# Designing a minibinder for a Bacteroidota thioesterase

The target is a thioesterase from Bacteroidota, or possibly one domain of that protein. The site of interest takes in part of a β-sheet, a nearby helix and the loops around them.

Target sequence: MFFDEIPIRVRYGETDQMGVVHHGNYALYLEMGRTEWLRKKGISYKEMEDDGVMLPVISMNLKFKKSALYDEVIKVKTTLPKLPSVKIEFDYEIYNENGDLLVSANTVLAFIDMKTKRPIKCPDYILEKLQS

Starting minibinder, 77 residues: GEEYLLTVVIEYDDDGYLYLRIYDENGKLLFEEVRYLDPDSASYDDFYDALEDFEAVAEFVLENYDDYFYDYYLYRR

In silico complex, binder last:
């Protein structure tokens, strides 16, 4: 599967007094989209970490075009543009209910062996799930 | 095309530096903060704390955009 979309209702605590989403909360929305994208491939962070592999973010690029508002339902589109090696990259687009593009983003994550603390290649069992 | 008002980049480089960079729509660097995190000794908690700090700094700068970048717009006159 090349992309996934999830709806997120913007919560009061995620906005300023004017009802505009704090820019820092978009990183959370990206994580929610990425987590669900992986889960639909049968990959969970919990199971990965139980197997001794962490997947920390090492780069994040967010391009802001328009703000989301309190109680608006945004749609987070998450895409895996290529198969990973040591790093896995995700592309994101966030839309409001009107279909306006709010944010375009990219994250890069590294597969890290939790015992050695060193980068590793994407484990074979994960790579197989990404290809299914 | 797609026009973006601001671009926020948070990136950890190969030399151990964590960057926060904010660019305008023309790619001009408006704001930069840098922190060294020794790749041999920094814990994952240190990385996540630094990332969280930089996300908070970015939020502060973006919320105060007009005030913070006022001199930038003056040079455009």
């Amino acid at each position: 599967m090349f992309f996934d979309e999830i709806p997120i209702r913007v919560r009061y605590g995620e906005t300023d007094q004017m009802g505009v989403v704090h820019h820092g909360n978009y990183a959370l929305y990206l994580e929610m989209g990425r987590t669900e994208w992986l889960r639909k491939k049968g990959i969970s962070y919990k199971e990965m970490e139980d197997d001794g592999v962490m997947l920390p973010v090492i780069s994040m690029n967010l391009k802001f075009k328009k703000s989301a508002l309190y109680d608006e339902v945004i749609k987070v589109k998450t895409t895996l543009p290529k198969l990973p090696s040591v790093k896995i990259e995700f592309d994101y687009e966030i839309y409001n209910e009107n279909g306006d593009l709010l944010v375009s983003a990219n994250t890069v994550l590294a597969f890290i062996d939790m015992k050695t603390k060193r980068p590793i290649k994407c484990p074979d069992y994960i790579l197989e799930k990404l290809q299914s | 095309g797609e026009e973006y008002l601001l671009t926020v980049v948070i990136e950890y480089d190969d030399d151990g530096y964590l960057y926060l960079r904010i660019y305008d729509e023309n790619g001009k660097l408006l704001f930069e903060e840098v922190r060294y995190l020794d790749p041999d000794s920094a814990s994952y908690d240190d990385f996540y704390d630094a990332l969280e700090d930089f996300e908070a700094v970015a939020e502060f700068v973006l919320e105060n955009y007009d005030d913070y970048f006022y001199d930038y717009y003056l040079y455009r006159r």

All structures and binding outcomes here are computer predictions for each variant, not measurements. Each candidate is made from the parent sequence, meaning the best design so far. The starting design has no reliable placement on the target.

## The N-terminal loop and the middle of helix 1

The first candidate carries p.Tyr4Glu, exchanging an aromatic ring for an acid in the binder's N-terminal loop. With the parent unplaced, Tyr4 has no contacts to describe. The candidate is predicted to bind worse and is dropped. It also lacks a dependable pose, so contacts cannot explain the difference.

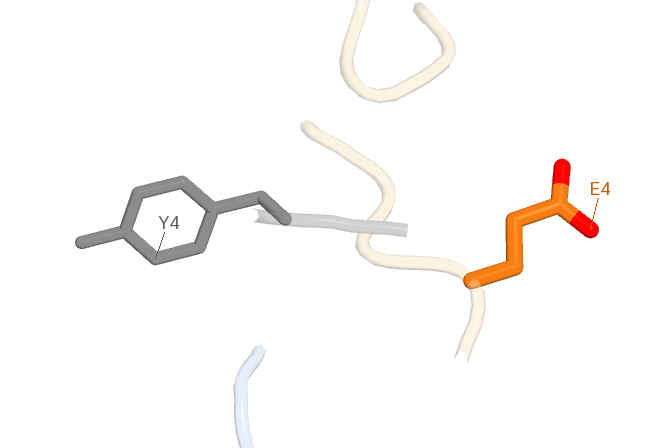
The p.Tyr4Glu change, with the old binder overlaid on the new pose, the old side chain gray and the new one orange; target residues, otherwise blue, are too distant to appear. Here and below, any dashes link polar atoms that lie close in one sampled model; some don't hold up in repeat predictions, and the text doesn't count them.

Next, p.Glu55Ile replaces an acid in binder helix 1, again with no known partners. Predicted binding is better, and this becomes the parent sequence. The binder now takes up a defined position, with Ile55 against target Gly24. Glycine leaves the helix surface exposed, and a nonpolar side chain probably covers it more easily than a carboxylate that must shed water.

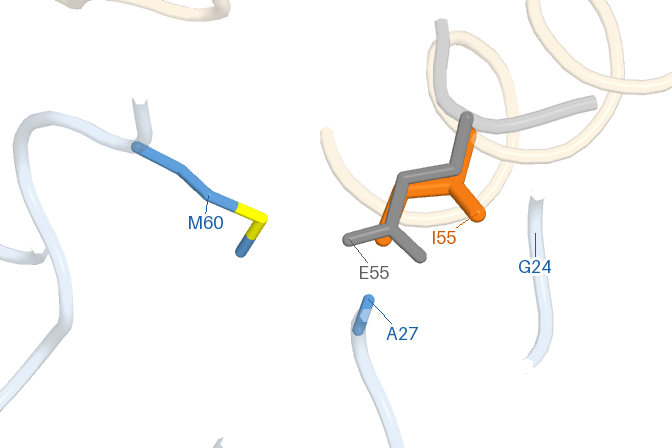
The p.Glu55Ile change beside target Gly24, Ala27 and Met60.

## The start of strand 1

In p.Gly1Gln/p.Thr7Tyr, the binder loses a terminal glycine with no lasting target contact and a strand threonine that rests on target Lys63. The pair is predicted to bind far worse and is discarded. The binder can no longer be placed reliably. A bulky tyrosine may fit poorly where threonine lay, though neither change is tested alone.

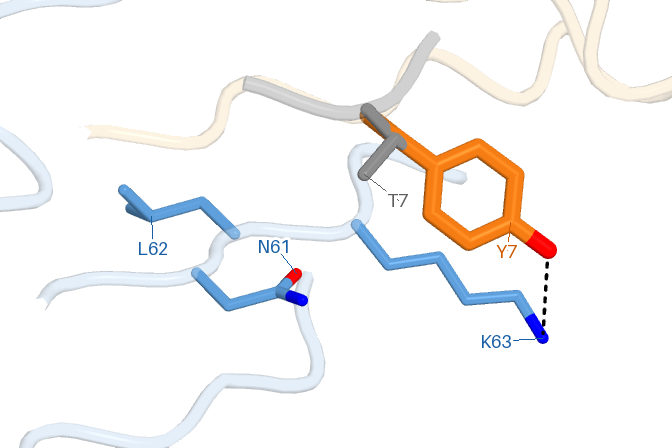
The p.Thr7Tyr change with target Asn61, Leu62 and Lys63.

The change p.Leu5Pro alters a binder residue whose backbone hydrogen-bonds to that of target Phe64. This candidate is expected to bind worse, so leucine stays. No clear pose remains. Proline lacks an amide hydrogen and restricts the backbone, which probably disrupts pairing between the binder and target strands.

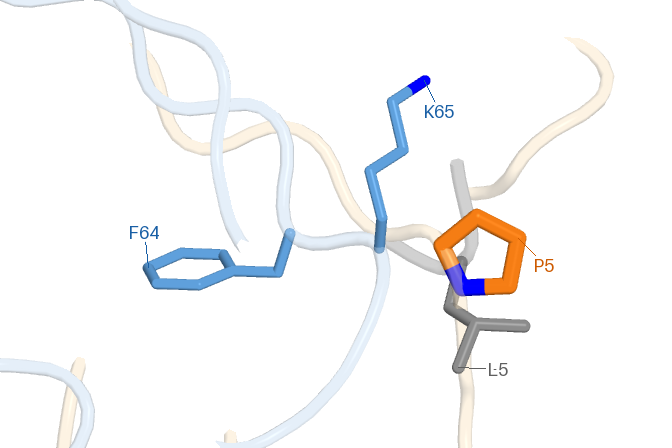
The p.Leu5Pro change near target Phe64 and Lys65.

## Helix 1 and strand 1 along the target's sheet

Binder Tyr44, in helix 1, lies against target Met54 and Ile112. With p.Tyr44Pro, predicted binding is about the same, and the parent sequence stands. Proline keeps the Met54 contact but not the one with Ile112, while binder Leu51 now reaches target Val57. The loss and gain may offset each other.

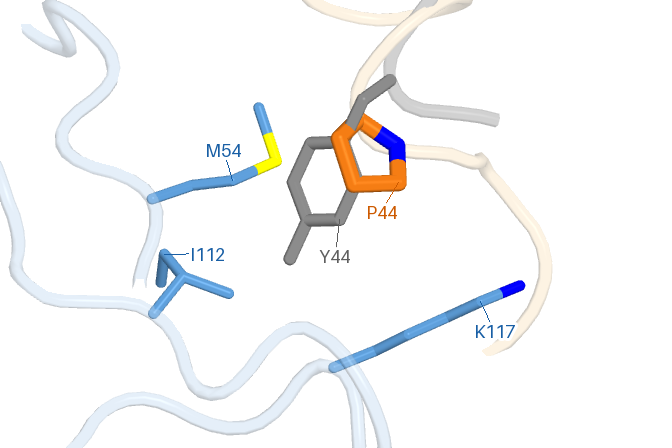
The p.Tyr44Pro change with target Met54, Ile112 and Lys117.

The candidate p.Val9Asp/p.Leu51Phe alters both strand and helix. In the parent, binder Val9 only grazes target Met60 and Asn61, and Leu51 has no consistent partner. The result is predicted to bind far better, and both changes enter the parent sequence. Asp9 hydrogen-bonds to target Asn61, while Phe51 spreads across target Val57, Ile58, Ser59 and Met60. The ring plausibly fills space that leucine leaves open, but this candidate cannot separate the two contributions.

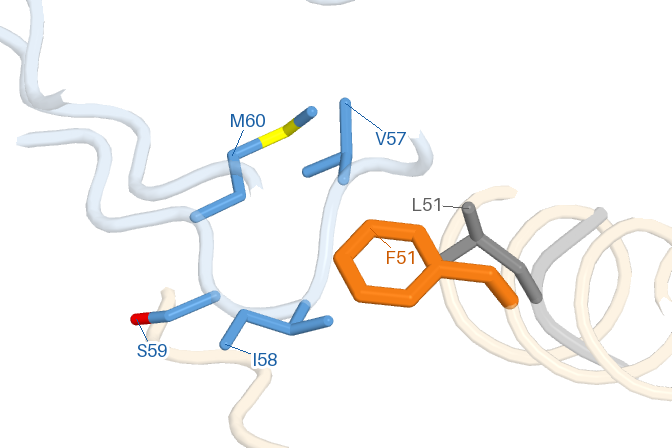
The p.Leu51Phe change alongside target Val57, Ile58, Ser59 and Met60.

With p.Phe51Ser, the ring covering target Val57 through Met60 gives way to a small polar side chain. Modelled binding is far worse, and phenylalanine is retained. The serine variant finds no convincing position on the target even though Asp9 is still present, suggesting that the ring's broad nonpolar surface anchors this interface.

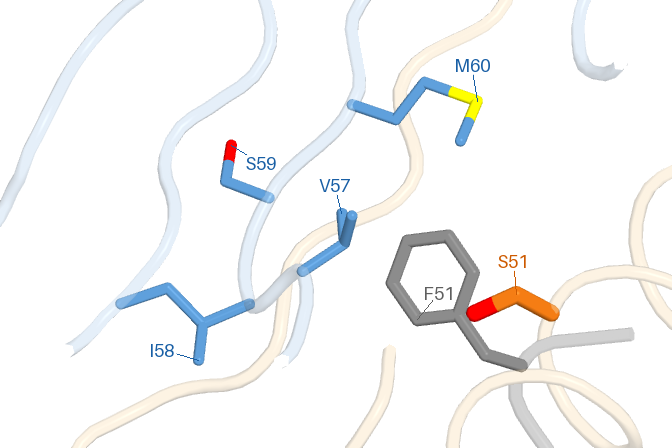
The p.Phe51Ser change against the target stretch from Val57 to Met60.

Back on the binder strand, p.Val8Phe enlarges a residue that pairs with the backbone of target Leu62 and touches target Phe64. The candidate is predicted to bind worse and is set aside. Phe8 keeps the backbone bond and contacts target His23, Leu62 and Phe64, but binder Ile55 loses its contact with target Ala27. The larger ring may wedge helix 1 away from the target, costing more than the extra packing provides.

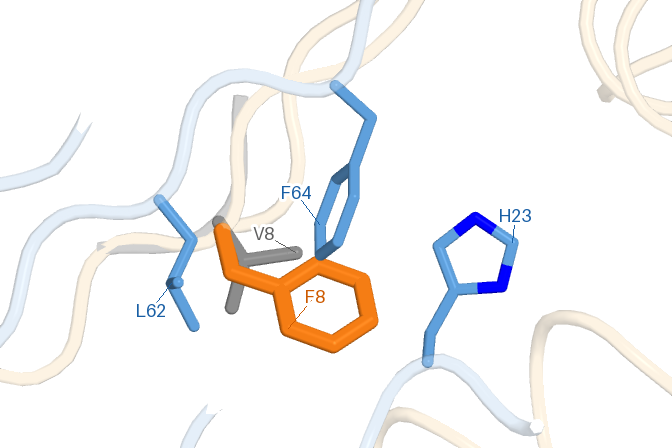
The p.Val8Phe change among target His23, Leu62 and Phe64.

The pair p.Phe51Asp/p.Leu62Tyr replaces the binder ring lying over target Val57 through Met60 and the binder leucine touching target His23. The prediction is for worse binding, and neither change is kept. Asp51 forms a salt bridge with target Arg34 but sits near the like charge of Glu31, while Tyr62 still meets His23. Elsewhere, binder Glu11 and Phe54 pick up target Ser59 and Val57, respectively, and binder Tyr44 and Glu59 let go of target Met54 and His22. The interface appears to shift without making up for the missing ring, although the tyrosine may share responsibility.

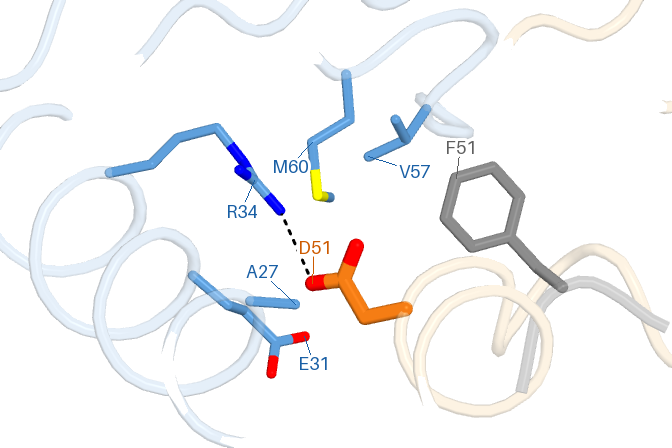
The p.Phe51Asp change, with the old binder overlaid on the new pose, near target Ala27, Glu31, Arg34, Val57 and Met60.

## Helix 2 and the early part of helix 1

In binder helix 2, p.Tyr73Phe removes the hydroxyl from a residue with no persistent target contact. Predicted binding is essentially unchanged, so tyrosine remains. Phe73 just brushes target Ser67, and binder Leu6 gains packing against target Phe64. Neither contact seems substantial enough to matter here.

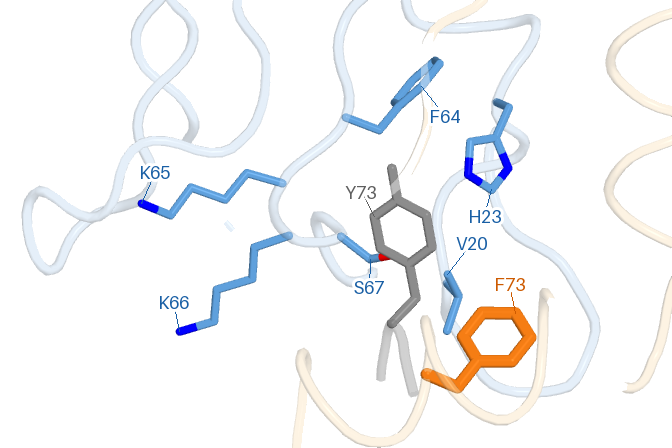
The p.Tyr73Phe change with target Val20, His23 and Phe64 through Ser67.

The change p.Phe47Ile shrinks a helix 1 residue that sits on target Pro56, Val57 and Ile58. This candidate is expected to bind about as well as its parent and is not adopted. Ile47 makes no regular contact with the target. The Phe47 packing therefore looks dispensable, perhaps because Phe51 holds the neighbouring surface.

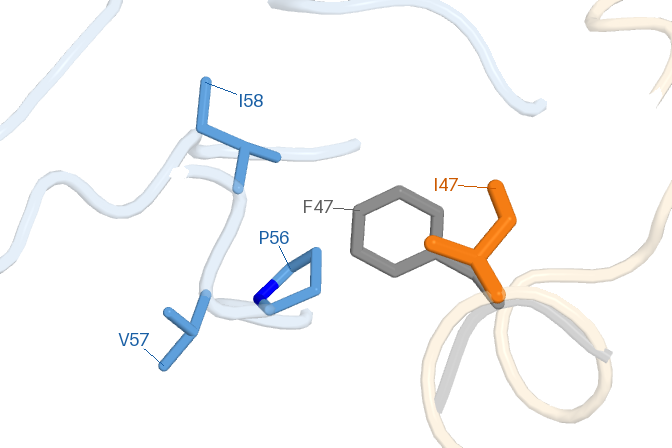
The p.Phe47Ile change next to target Pro56, Val57 and Ile58.

Returning to helix 2, p.Tyr73Ile puts a branched aliphatic side chain in place of the unengaged tyrosine. Computed binding is similar, and the parent sequence is kept. Isoleucine does not engage the target either, so this position probably contributes little with any of the residues tried.

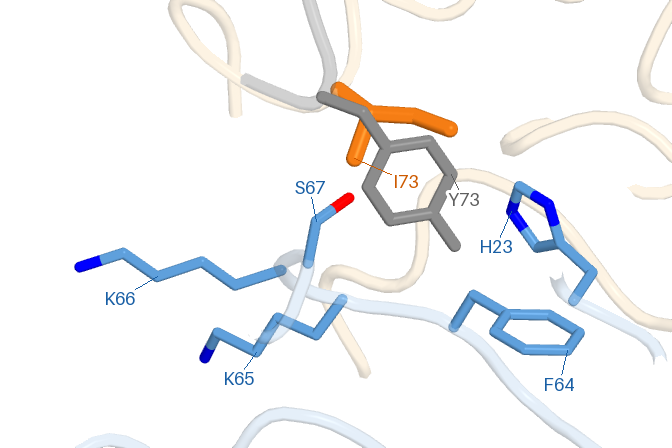
The p.Tyr73Ile change with target His23 and Phe64 through Ser67.

Nearby, p.Tyr70Arg introduces a positive charge at another binder position without a stable target partner. It makes no appreciable difference to predicted binding and is not carried forward. Arg70 finds no partner of its own, presumably leaving its charge in solvent.

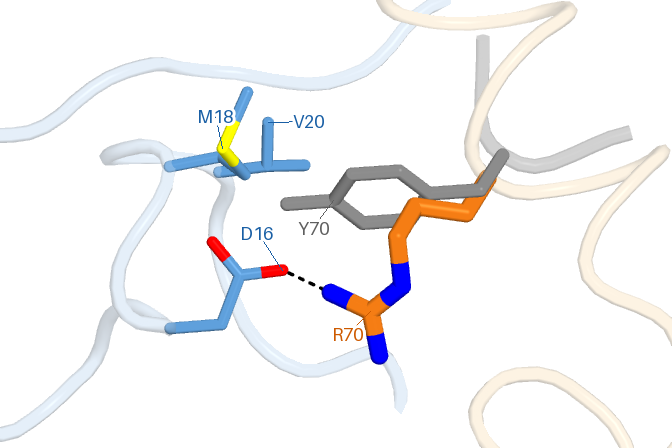
The p.Tyr70Arg change with target Asp16, Met18 and Val20.

## Helix 1 at target His23

The change p.Leu62Ile moves the branch point of the binder side chain that leans on target His23. The candidate is predicted to bind better and becomes the parent sequence. Ile62 keeps that contact, and neighbouring binder Glu63 now hydrogen-bonds to both the side chain and backbone of His23. The altered shape may let the helix settle where the glutamate can reach.

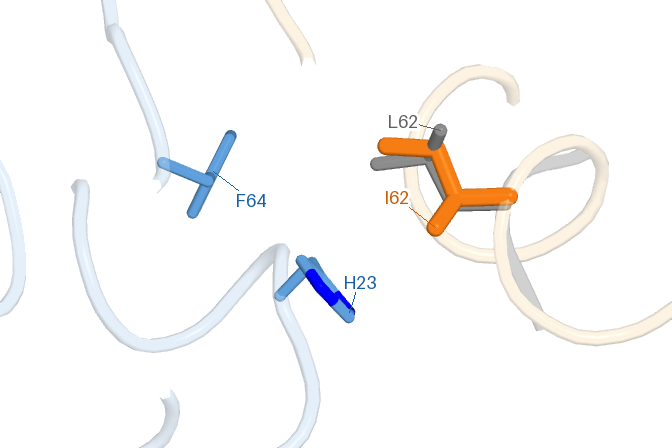
The binder's p.Leu62Ile change beside target His23 and Phe64.

## Strand 1 and the loop before it

Binder Glu3 makes only glancing contact with target Lys65, and p.Glu3Gln removes its charge. Modelled binding stays level, so the change is left out. Gln3 forms a backbone-mediated hydrogen bond with Lys65, which may be worth little in a flexible terminal loop.

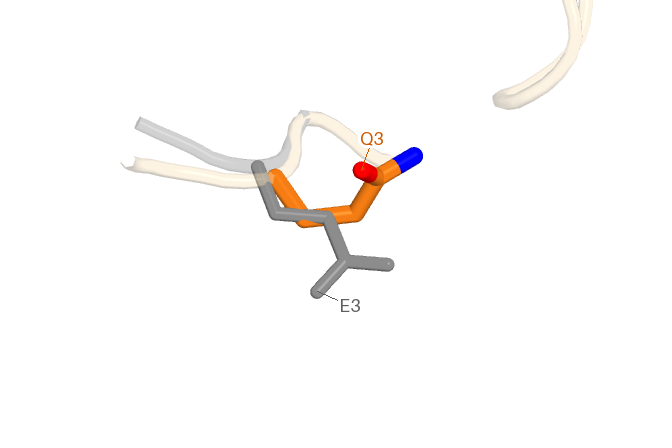
The p.Glu3Gln change, with no target residue near enough to be shown.

The same kind of acid-to-amide swap, p.Asp9Asn, affects the binder residue hydrogen-bonded to target Asn61. This candidate is predicted to bind better and takes over as the parent sequence. Asn9 only skims target Ser59, Met60 and Asn61, but binder Leu6 gains packing with target Phe64, as does binder Glu63 with target His23. The aspartate's hydrogen bond is apparently unnecessary. Removing a charge beside the paired strands may let the interface sit more snugly.

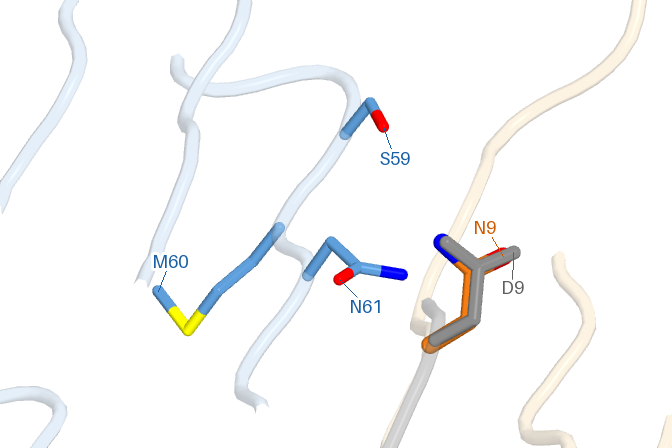
The p.Asp9Asn change alongside target Ser59, Met60 and Asn61.

In p.Glu3Asn/p.Leu6Phe, the binder residues replaced are the glutamate grazing target Lys65 and a leucine that meets target Phe64 through both packing and backbone hydrogen bonding. Predicted binding is much the same, and the parent sequence stays. Asn3 and Phe6 reproduce the earlier contacts, suggesting that position 6 has room for a ring but no clear use for it.

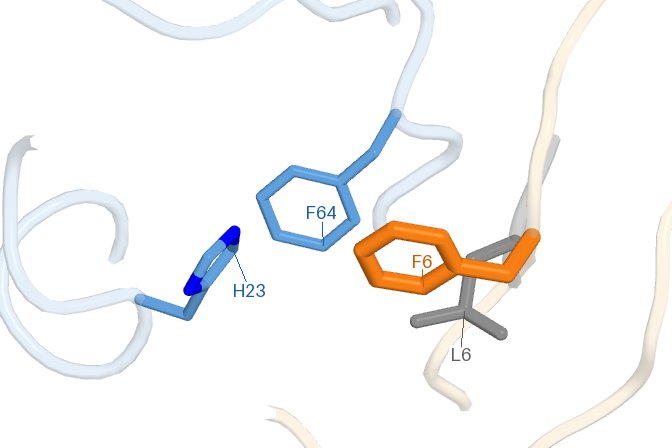
The p.Leu6Phe change near target His23 and Phe64.

## The whole interface

The best design overall is the p.Asp9Asn candidate. Relative to the start it carries p.Val9Asn/p.Leu51Phe/p.Glu55Ile/p.Leu62Ile, and it is predicted to bind far better, with a confidently modelled interface.

Final sequence: GEEYLLTVNIEYDDDGYLYLRIYDENGKLLFEEVRYLDPDSASYDDFYDAFEDFIAVAEFVIENYDDYFYDYYLYRR

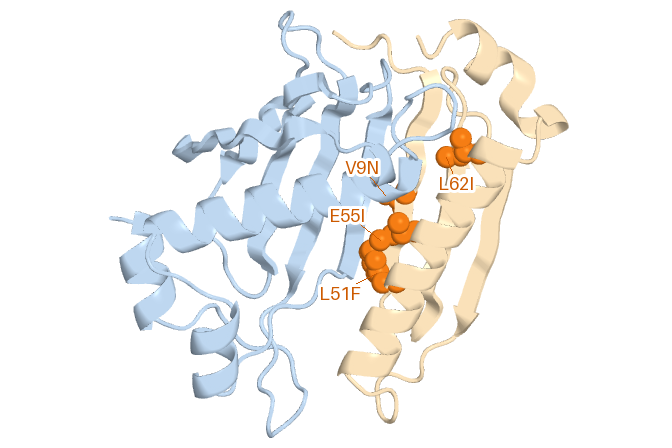
The final complex, with the target pale blue, the binder pale orange and side chains that differ from the start as orange spheres.

The predictions favor a binder that extends the target's sheet. Binder Leu5 and Leu6 pair through their backbones with target Phe64, Val8 with target Leu62, Ile10 with Met60, and Tyr12 with Ile58. Just before this strand, binder Tyr4 nestles against target Lys63 through Lys65 and Leu101, and hydrogen-bonds to Ser104. Within the strand, compact valine is preferred to phenylalanine at position 8, and neutral asparagine to aspartate at position 9.

On helix 1, they favor a large nonpolar ring at position 51 over target Val57 through Met60, a nonpolar side chain at 55 against target Gly24 and Ala27, and isoleucine at 62 against target His23. Binder Glu59, Glu63 and, from helix 2, Tyr72 add hydrogen bonds around target His22 through Gly24. Binder positions 3, 6, 44, 47, 70 and 73 tolerate the changes tried without predicted gain.

The predictions argue against proline at position 5, extra bulk at 8, an acid at 4 or 55, and small polar residues at 51. Tyrosine at 7 and aspartate at 51 are also suspect, though each is tested only alongside another change.